# A minibinder against a Marinomonas PII-uridylyltransferase/glutamine-synthetase adenylyltransferase domain-containing protein

The starting design is an 82-residue, three-helix minibinder that rests on its target mainly through helices 1 and 3. The target is a PII-uridylyltransferase/glutamine-synthetase adenylyltransferase domain-containing protein from an unclassified Marinomonas, and the sequence here may be one domain of it. All structures and outcomes come from computation, with no affinity measured.

Target sequence: MRARALAGEAQLMAQFEQTRADIIGRERDRNSLKQEVLNMREKMRAHLDTSGIEKGFDLKQGAGGIIDIEFMVQYMVLAWSHRYSDLMTYSDNIRQLEAAEAHDLLSTENVAKMKEAYTFYRAAAHRQTLQKQGRLVPVDTLEENQAVIAQYWKAFAEQAC

Starting binder: HSPRRRADRALVRRAKRVMLRVVALVERIARRRGAGTPRQRRNLRFARELRADIRRAARRGLGEMLAVTIETLGFFYRVVND

The two are predicted to dock like this:
């Protein structure tokens, strides 16, 4: 049931992806695109609600977390798909990072670090869901990944296109 | 007499329709994930604001659609990664 509903929803998300590509194809100012991505990320950060449960892993949506990686990747897809159309073929962040590396949009070191952090965060988010079953996430590795990704986000925000 | 302008209007109409459907999808996911929680209330409020932004952008034309497109993608990521 859930898998079937997600398959139908996947078709809608493919339509959304094509719509984004068409809008961006009419807009060629990469500085304006980067500013809109930064504005949206800041808007999301401002809406974070700390009432309720203290979250050791709300770093998905906080600084240096999963969402920062996803926005940086999506920016590159949006900014460069007019030149490298295969960037729009991939639907997952790991493949999109690999495509960006292949096109020299990101360095090999940056891609390796972003993939490592993304993989760690996805596994940590799964373990956090299982916390009702008693599993914990390595705090030192979490903090190391947060620092690296936060540094990359800062460089991304300061870099001119 | 303006094929580009007609194509832009058609894109704006399609984009509005698709994005409103995406917001509705994400809102349904948010409703299933914790009735009454502060997070759910924030997500539902964001959905309402985003619909208004999408409709406003569509009235203003293609130049306004980029921002709401990015906002719609961000809303999807926020809720899916809850």
């Amino acid at each position: 049931m859930r898998a079937r509903a997600l398959a139908g929803e996947a078709q809608l998300m493919a339509q959304f992806e094509q719509t984004r590509a068409d809008i961006i194809g009419r807009e060629r100012d990469r500085n304006s695109l980067k500013q809109e991505v930064l504005n949206m990320r800041e808007k999301m950060r401002a809406h974070l609600d700390t009432s309720g449960i203290e979250k050791g892993f709300d770093l998905k949506q906080g600084a240096g977390g999963i969402i920062d990686i996803e926005f940086m990747v999506q920016y590159m897809v949006l900014a460069w798909s007019h030149r490298y159309s295969d960037l729009m073929t991939y639907s997952d962040n790991i493949r999109q990072l690999e495509a960006a590396e292949a096109h020299d949009l990101l360095s090999t070191e940056n891609v390796a670090k972003m993939k490592e952090a993304y993989t760690f965060y996805r596994a940590a988010a799964h373990r956090q869901t299982l916390q009702k079953q008693g599993r914990l996430v390595p705090v030192d590795t979490l903090e190391e990944n947060q620092a690296v990704i936060a540094q990359y986000w800062k460089a991304f925000a300061e870099q001119a296109c | 007499h303006s094929p580009r302008r007609r194509a832009d209007r058609a894109l704006v109409r399609r984009a509005k329709r698709v994005m409103l459907r995406v917001v509705a999808l994400v809102e349904r996911i948010a409703r299933r994930r914790g009735a009454g929680t502060p997070r759910q209330r924030r997500n539902l409020r964001f959905a309402r604001e985003l619909r208004a932004d999408i409709r406003r952008a569509a009235r203003r034309g293609l130049g306004e659609m980029l921002a709401v497109t990015i906002e719609t993608l961000g809303f999807f990521y926020r809720v899916v990664n809850d």

On binder helix 1, L11 lies against target D22, I23 and R26, between salt bridges from binder D8 and R14. Binder V18, M19 and V22 gather around target F16. Helix 3 runs past target L33, V37, M40 and M44, while helix 2 contributes a salt bridge from binder D53 to target K43.

Every mutation is in the binder. Each design is compared with the parent sequence, the best one up to that point.

## Helix 1 and the adjoining loop

R21V is predicted to weaken binding greatly. The arginine lies against target L12, whereas the valine design cannot be placed on the target with confidence. A short, β-branched side chain may lose that reach and suit the helix less well, though there is no reliable structure to check this against.

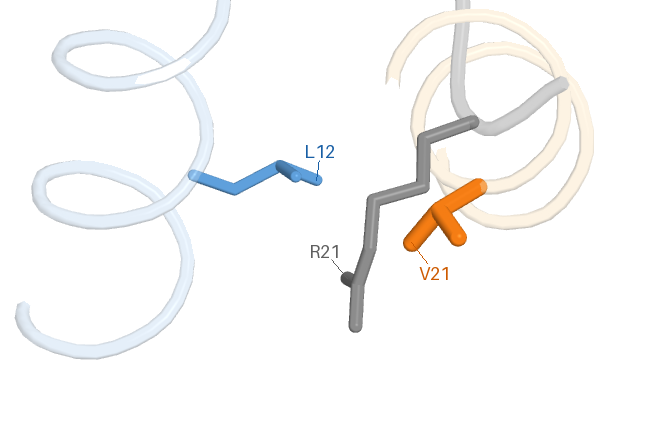
R21V beside target L12, with the old side chain in gray, the new one in orange and the target residue in blue. Throughout, dashed lines are the polar contacts of just the one model drawn; only those that persist from model to model count as bonds in the text.

R33Y leaves the prediction essentially unchanged and is not kept. The loop arginine has no consistent partner, while tyrosine reaches target M1 and R2. Helix 1 gains contacts too, but binder F46 leaves target M40 and binder T69 leaves target F16, so gains and losses may cancel.

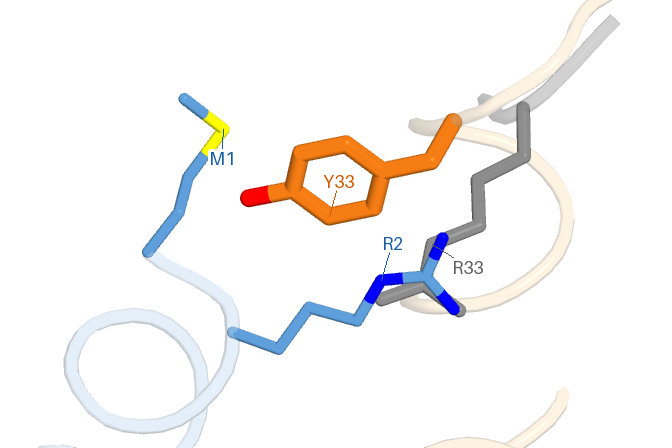
R33Y with target M1 and R2.

With A15M, the modelled interface deteriorates sharply. Alanine only grazes target T19 and I23, and the methionine design has no dependable placement. Light contact need not mean spare room: the helices may approach too closely here for a long side chain.

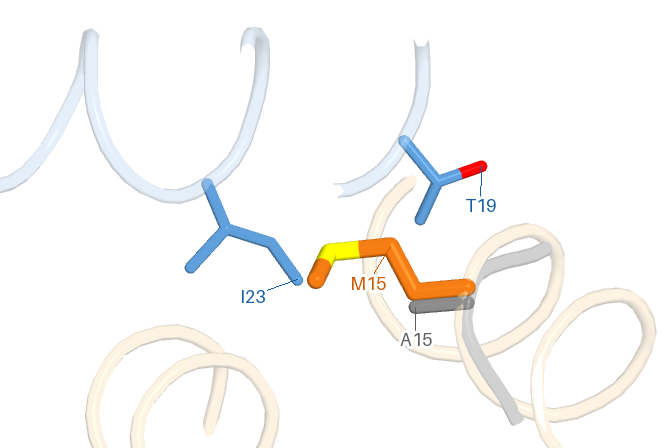
A15M laid onto the earlier design's pose, with target T19 and I23.

## Helices 2 and 3 around target M40

The design combining P38L and I70F comes out behind in the prediction. Binder P38 brushes target S51, and leucine there finds no regular partner. At binder position 70, phenylalanine keeps the isoleucine's contacts with target E36, V37 and M40 and adds target L33 and L78, while binder F46 loses target M40. The ring may be too bulky despite touching more, but the two mutations cannot be judged separately.

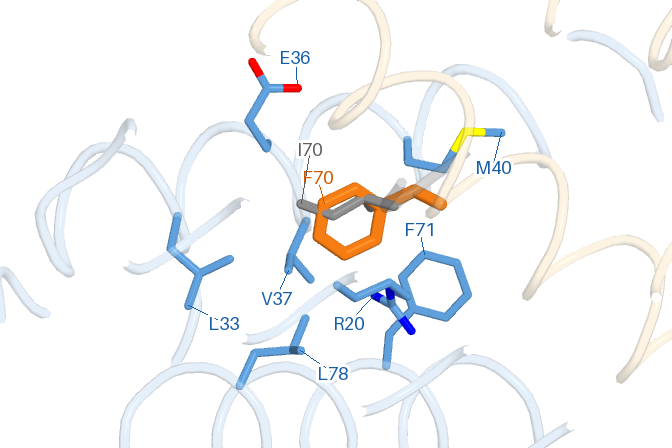
I70F among target L33, E36, V37, M40 and L78.

A52R makes no appreciable difference to predicted binding, and the starting design remains the parent sequence. Neither alanine nor arginine at this helix 2 position keeps contact with the target, which probably explains the indifference.

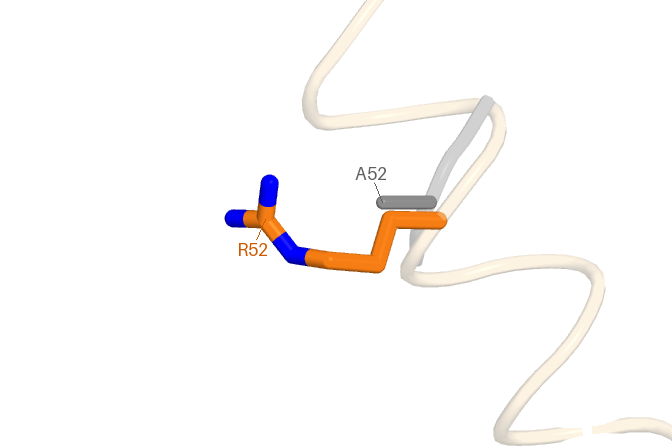
A52R, with no target residue near enough to be drawn.

G74F is predicted to strengthen binding and enters the parent sequence. The helix 3 glycine scarcely reaches target M44 and F71; phenylalanine packs against target V37, M40, F71 and Q74. The ring plausibly fills a largely hydrophobic space that glycine leaves empty, and replacing glycine may also steady the helix. Binder R21 and Y77 gain hydrogen bonds to target Q15 and N93, respectively, although some packing is lost elsewhere.

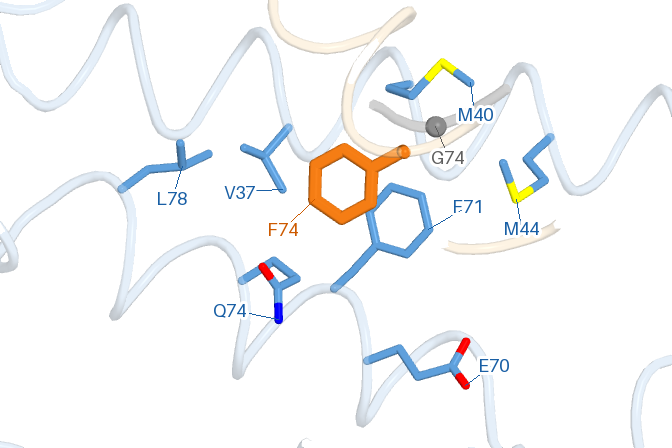
G74F among target V37, M40, M44, F71 and Q74.

T72V is computed to be unfavorable. Both side chains sit against target F16, so the local contact does not explain the cost of trading a hydroxyl for a methyl. Packing changes elsewhere in both directions: binder F74 gains target M44, for example, while binder M65 loses target I23.

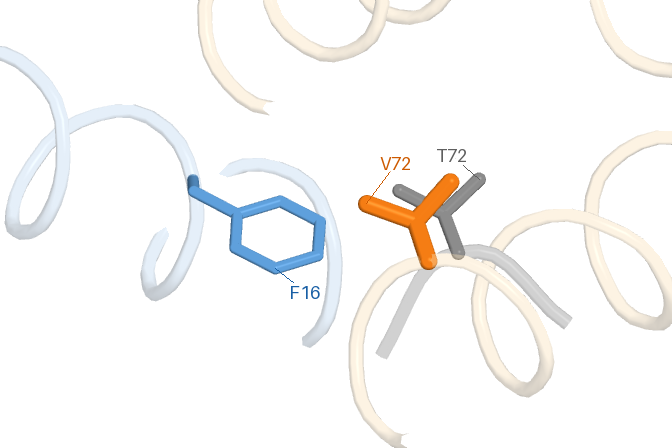
T72V next to target F16.

F46K comes out about level with the parent sequence and is left aside. The helix 2 phenylalanine rests on target M40, K43 and H47, whereas lysine holds no lasting contact. The salt bridges from binder R42 and D53 to target E54 and K43 also disappear. New helix 3 contacts may compensate, or this side of helix 2 may contribute little.

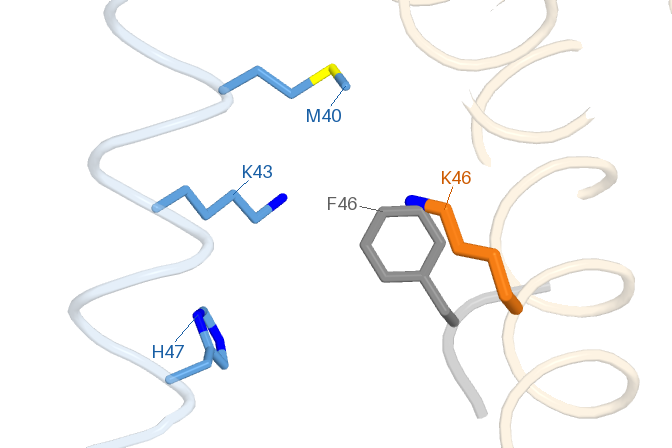
F46K with target M40, K43 and H47.

## The surface around target I23

Together, R21E and L66A are predicted to destabilize the complex. Glutamate stays on target L12 but lacks the arginine's hydrogen bond to target Q15. Binder L66 spans target I23, E27, S32, L33 and E36; alanine instead meets target R28 and L78 as the binder shifts. Like charges now approach, with binder R56 near target K43 and binder E64 near target E36. Losing the leucine's bulk could drive the shift, though neither mutation is tested alone.

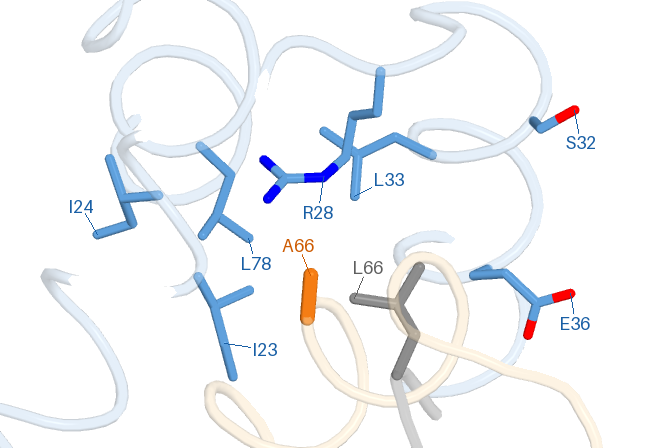
L66A among target I23, R28, L33, E36 and L78.

L11N falls far behind in the prediction. Leucine on helix 1 packs against target D22, I23 and R26, while asparagine makes only glancing contact with target D22 and R26. The likely loss is nonpolar cover for the target isoleucine and the carbon stems of its charged neighbors.

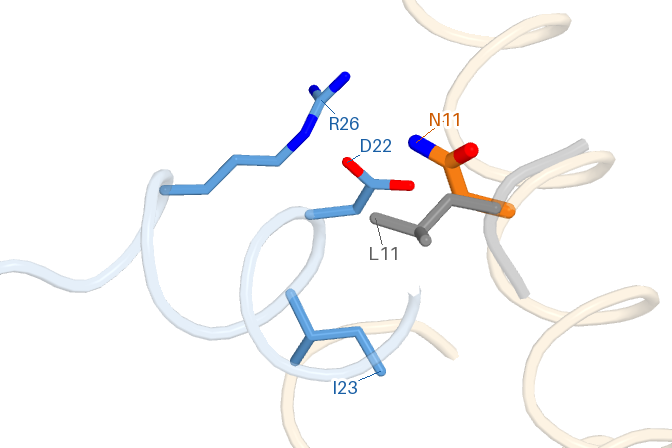
L11N facing target D22, I23 and R26.

L11Q is computed to be strongly unfavorable as well. Glutamine is longer than asparagine, yet of the leucine's partners it merely skims target D22, which also loses its salt bridge to binder R14. The two amides together suggest that this position needs hydrophobic bulk, for which extra polar length is no substitute.

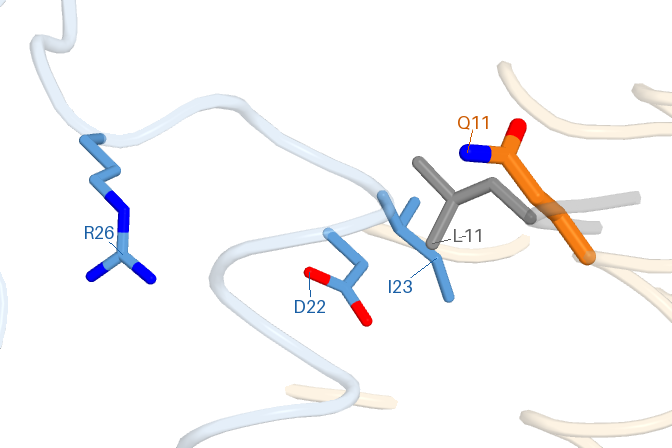
L11Q facing target D22, I23 and R26.

## Along helix 3

The modelled interface improves with R78H and N81S, and both are carried forward. Binder R78 lies on target M44 and forms a salt bridge with target E70; histidine keeps the methionine contact, gives up the bridge and adds target L48. Binder position 81 exchanges a faint contact with target R122 for one with target K60. A compact ring may suit the nonpolar patch better than arginine does, but the gain belongs to the pair.

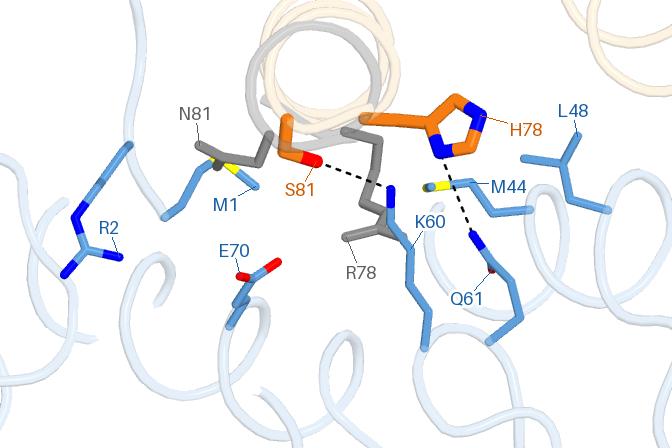
R78H and N81S with target M44, L48, K60 and E70.

I70L is computed to be roughly neutral, so isoleucine stays. In the parent sequence it touches target L33, E36 and V37, while leucine touches target V37, F71, Q74 and L78. This mostly hydrophobic region seems to accept either shape of a medium-sized aliphatic side chain.

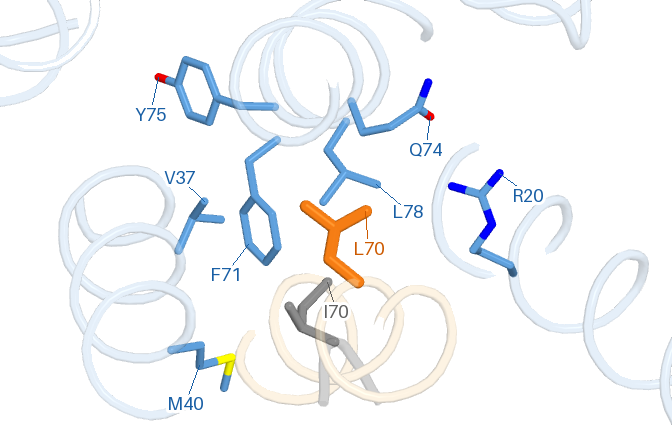
I70L among target V37, F71, Q74 and L78.

Pairing R21H with L66Q is predicted to weaken binding. Histidine retains target L12 without the hydrogen bond to target Q15. Glutamine hydrogen-bonds to the backbone of target I23 and R26 and lies against target I23, R28 and L78, but gives up the leucine's contacts with target E27, S32, L33 and E36. The new bonds may not repay the cost of burying an amide, although either mutation could be responsible.

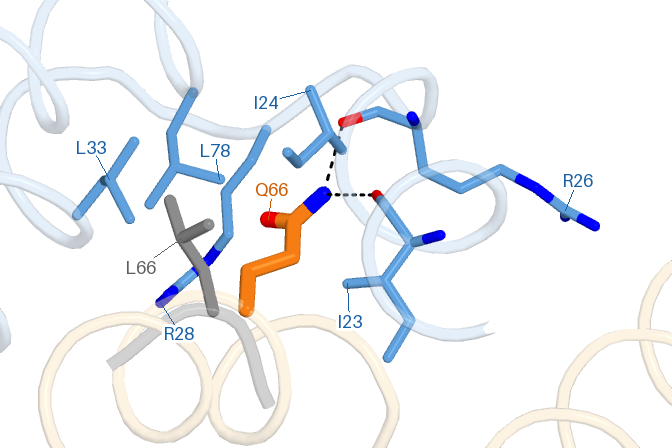
L66Q with the old binder laid onto the new pose, showing target I23, R26, R28, L33 and L78.

I70K is predicted to destabilize the complex severely. The isoleucine's packing against target L33, E36 and V37 vanishes, lysine finds no stable partner, and the binder moves, bringing its R4 near the like charge of target R26. A charged group is probably too costly to bury where isoleucine and leucine both fit.

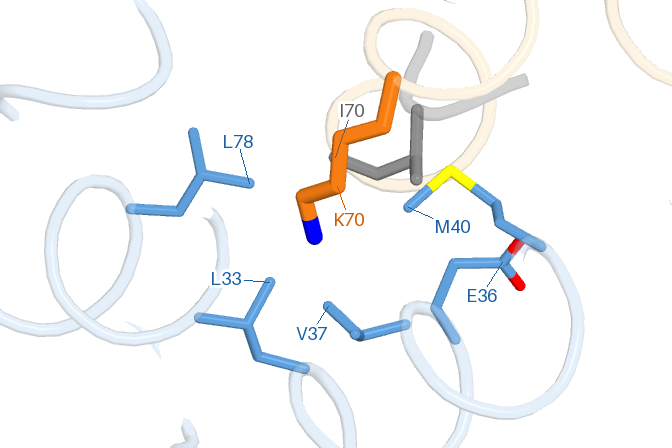
I70K with target L33, E36, V37, M40 and L78.

E71N comes out ahead in the prediction and joins the parent sequence. Glutamate lies along target M40 and K43, forming a salt bridge with the lysine. Asparagine instead hydrogen-bonds to the backbone of target M40 and packs against target M40 and M44. A short, neutral amide may fit better beside these methionines, and it can donate a hydrogen bond where a carboxylate cannot. Target K43 still has salt bridges to binder E49 and D53.

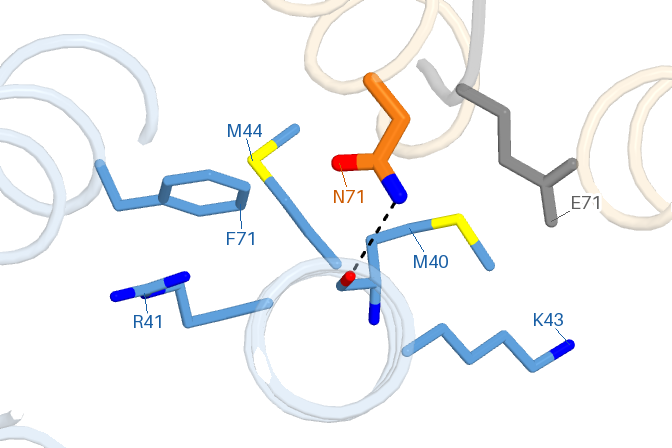
E71N with target M40, K43 and M44.

## The interface as a whole

The best design carries E71N, G74F, R78H and N81S. It comes out far ahead of the starting design in the prediction, with a confidently modelled interface.

Final binder: HSPRRRADRALVRRAKRVMLRVVALVERIARRRGAGTPRQRRNLRFARELRADIRRAARRGLGEMLAVTINTLFFFYHVVSD

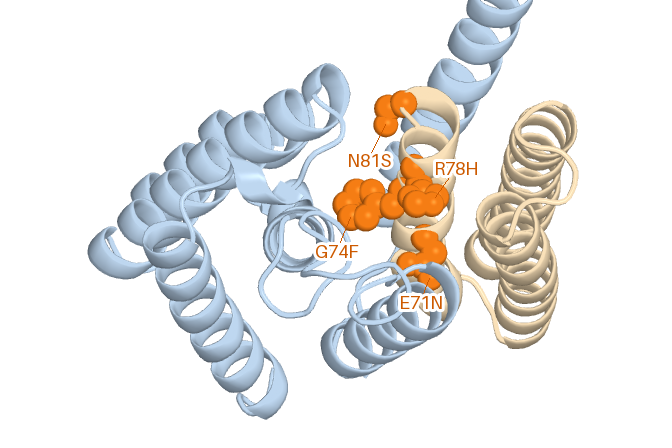
The final complex, with the target in pale blue, the binder in pale orange and side chains that differ from the start as orange spheres.

The predictions favor a hydrophobic interface carried by binder helices 1 and 3. On helix 1, they favor leucine at position 11 against target I23, flanked by salt bridges to target D22 and R26. They also favor keeping the small alanine at binder position 15 and the long arginine at 21.

On helix 3, they favor isoleucine or leucine at position 70, phenylalanine at 74 against target F71, and asparagine at 71 reaching the backbone of target M40. Binder L66, H78 and S81 are supported only by paired mutations. The binder's loop position 33 and helix 2 positions 46 and 52 tolerate the replacements tried.

The binder changes to avoid, by these predictions, are a polar amide at 11, methionine at 15, valine at 21 or 72, and lysine at 70. Added contacts alone do not reliably improve the modelled interface; the side chain's size and polarity appear to need to match the surface it meets.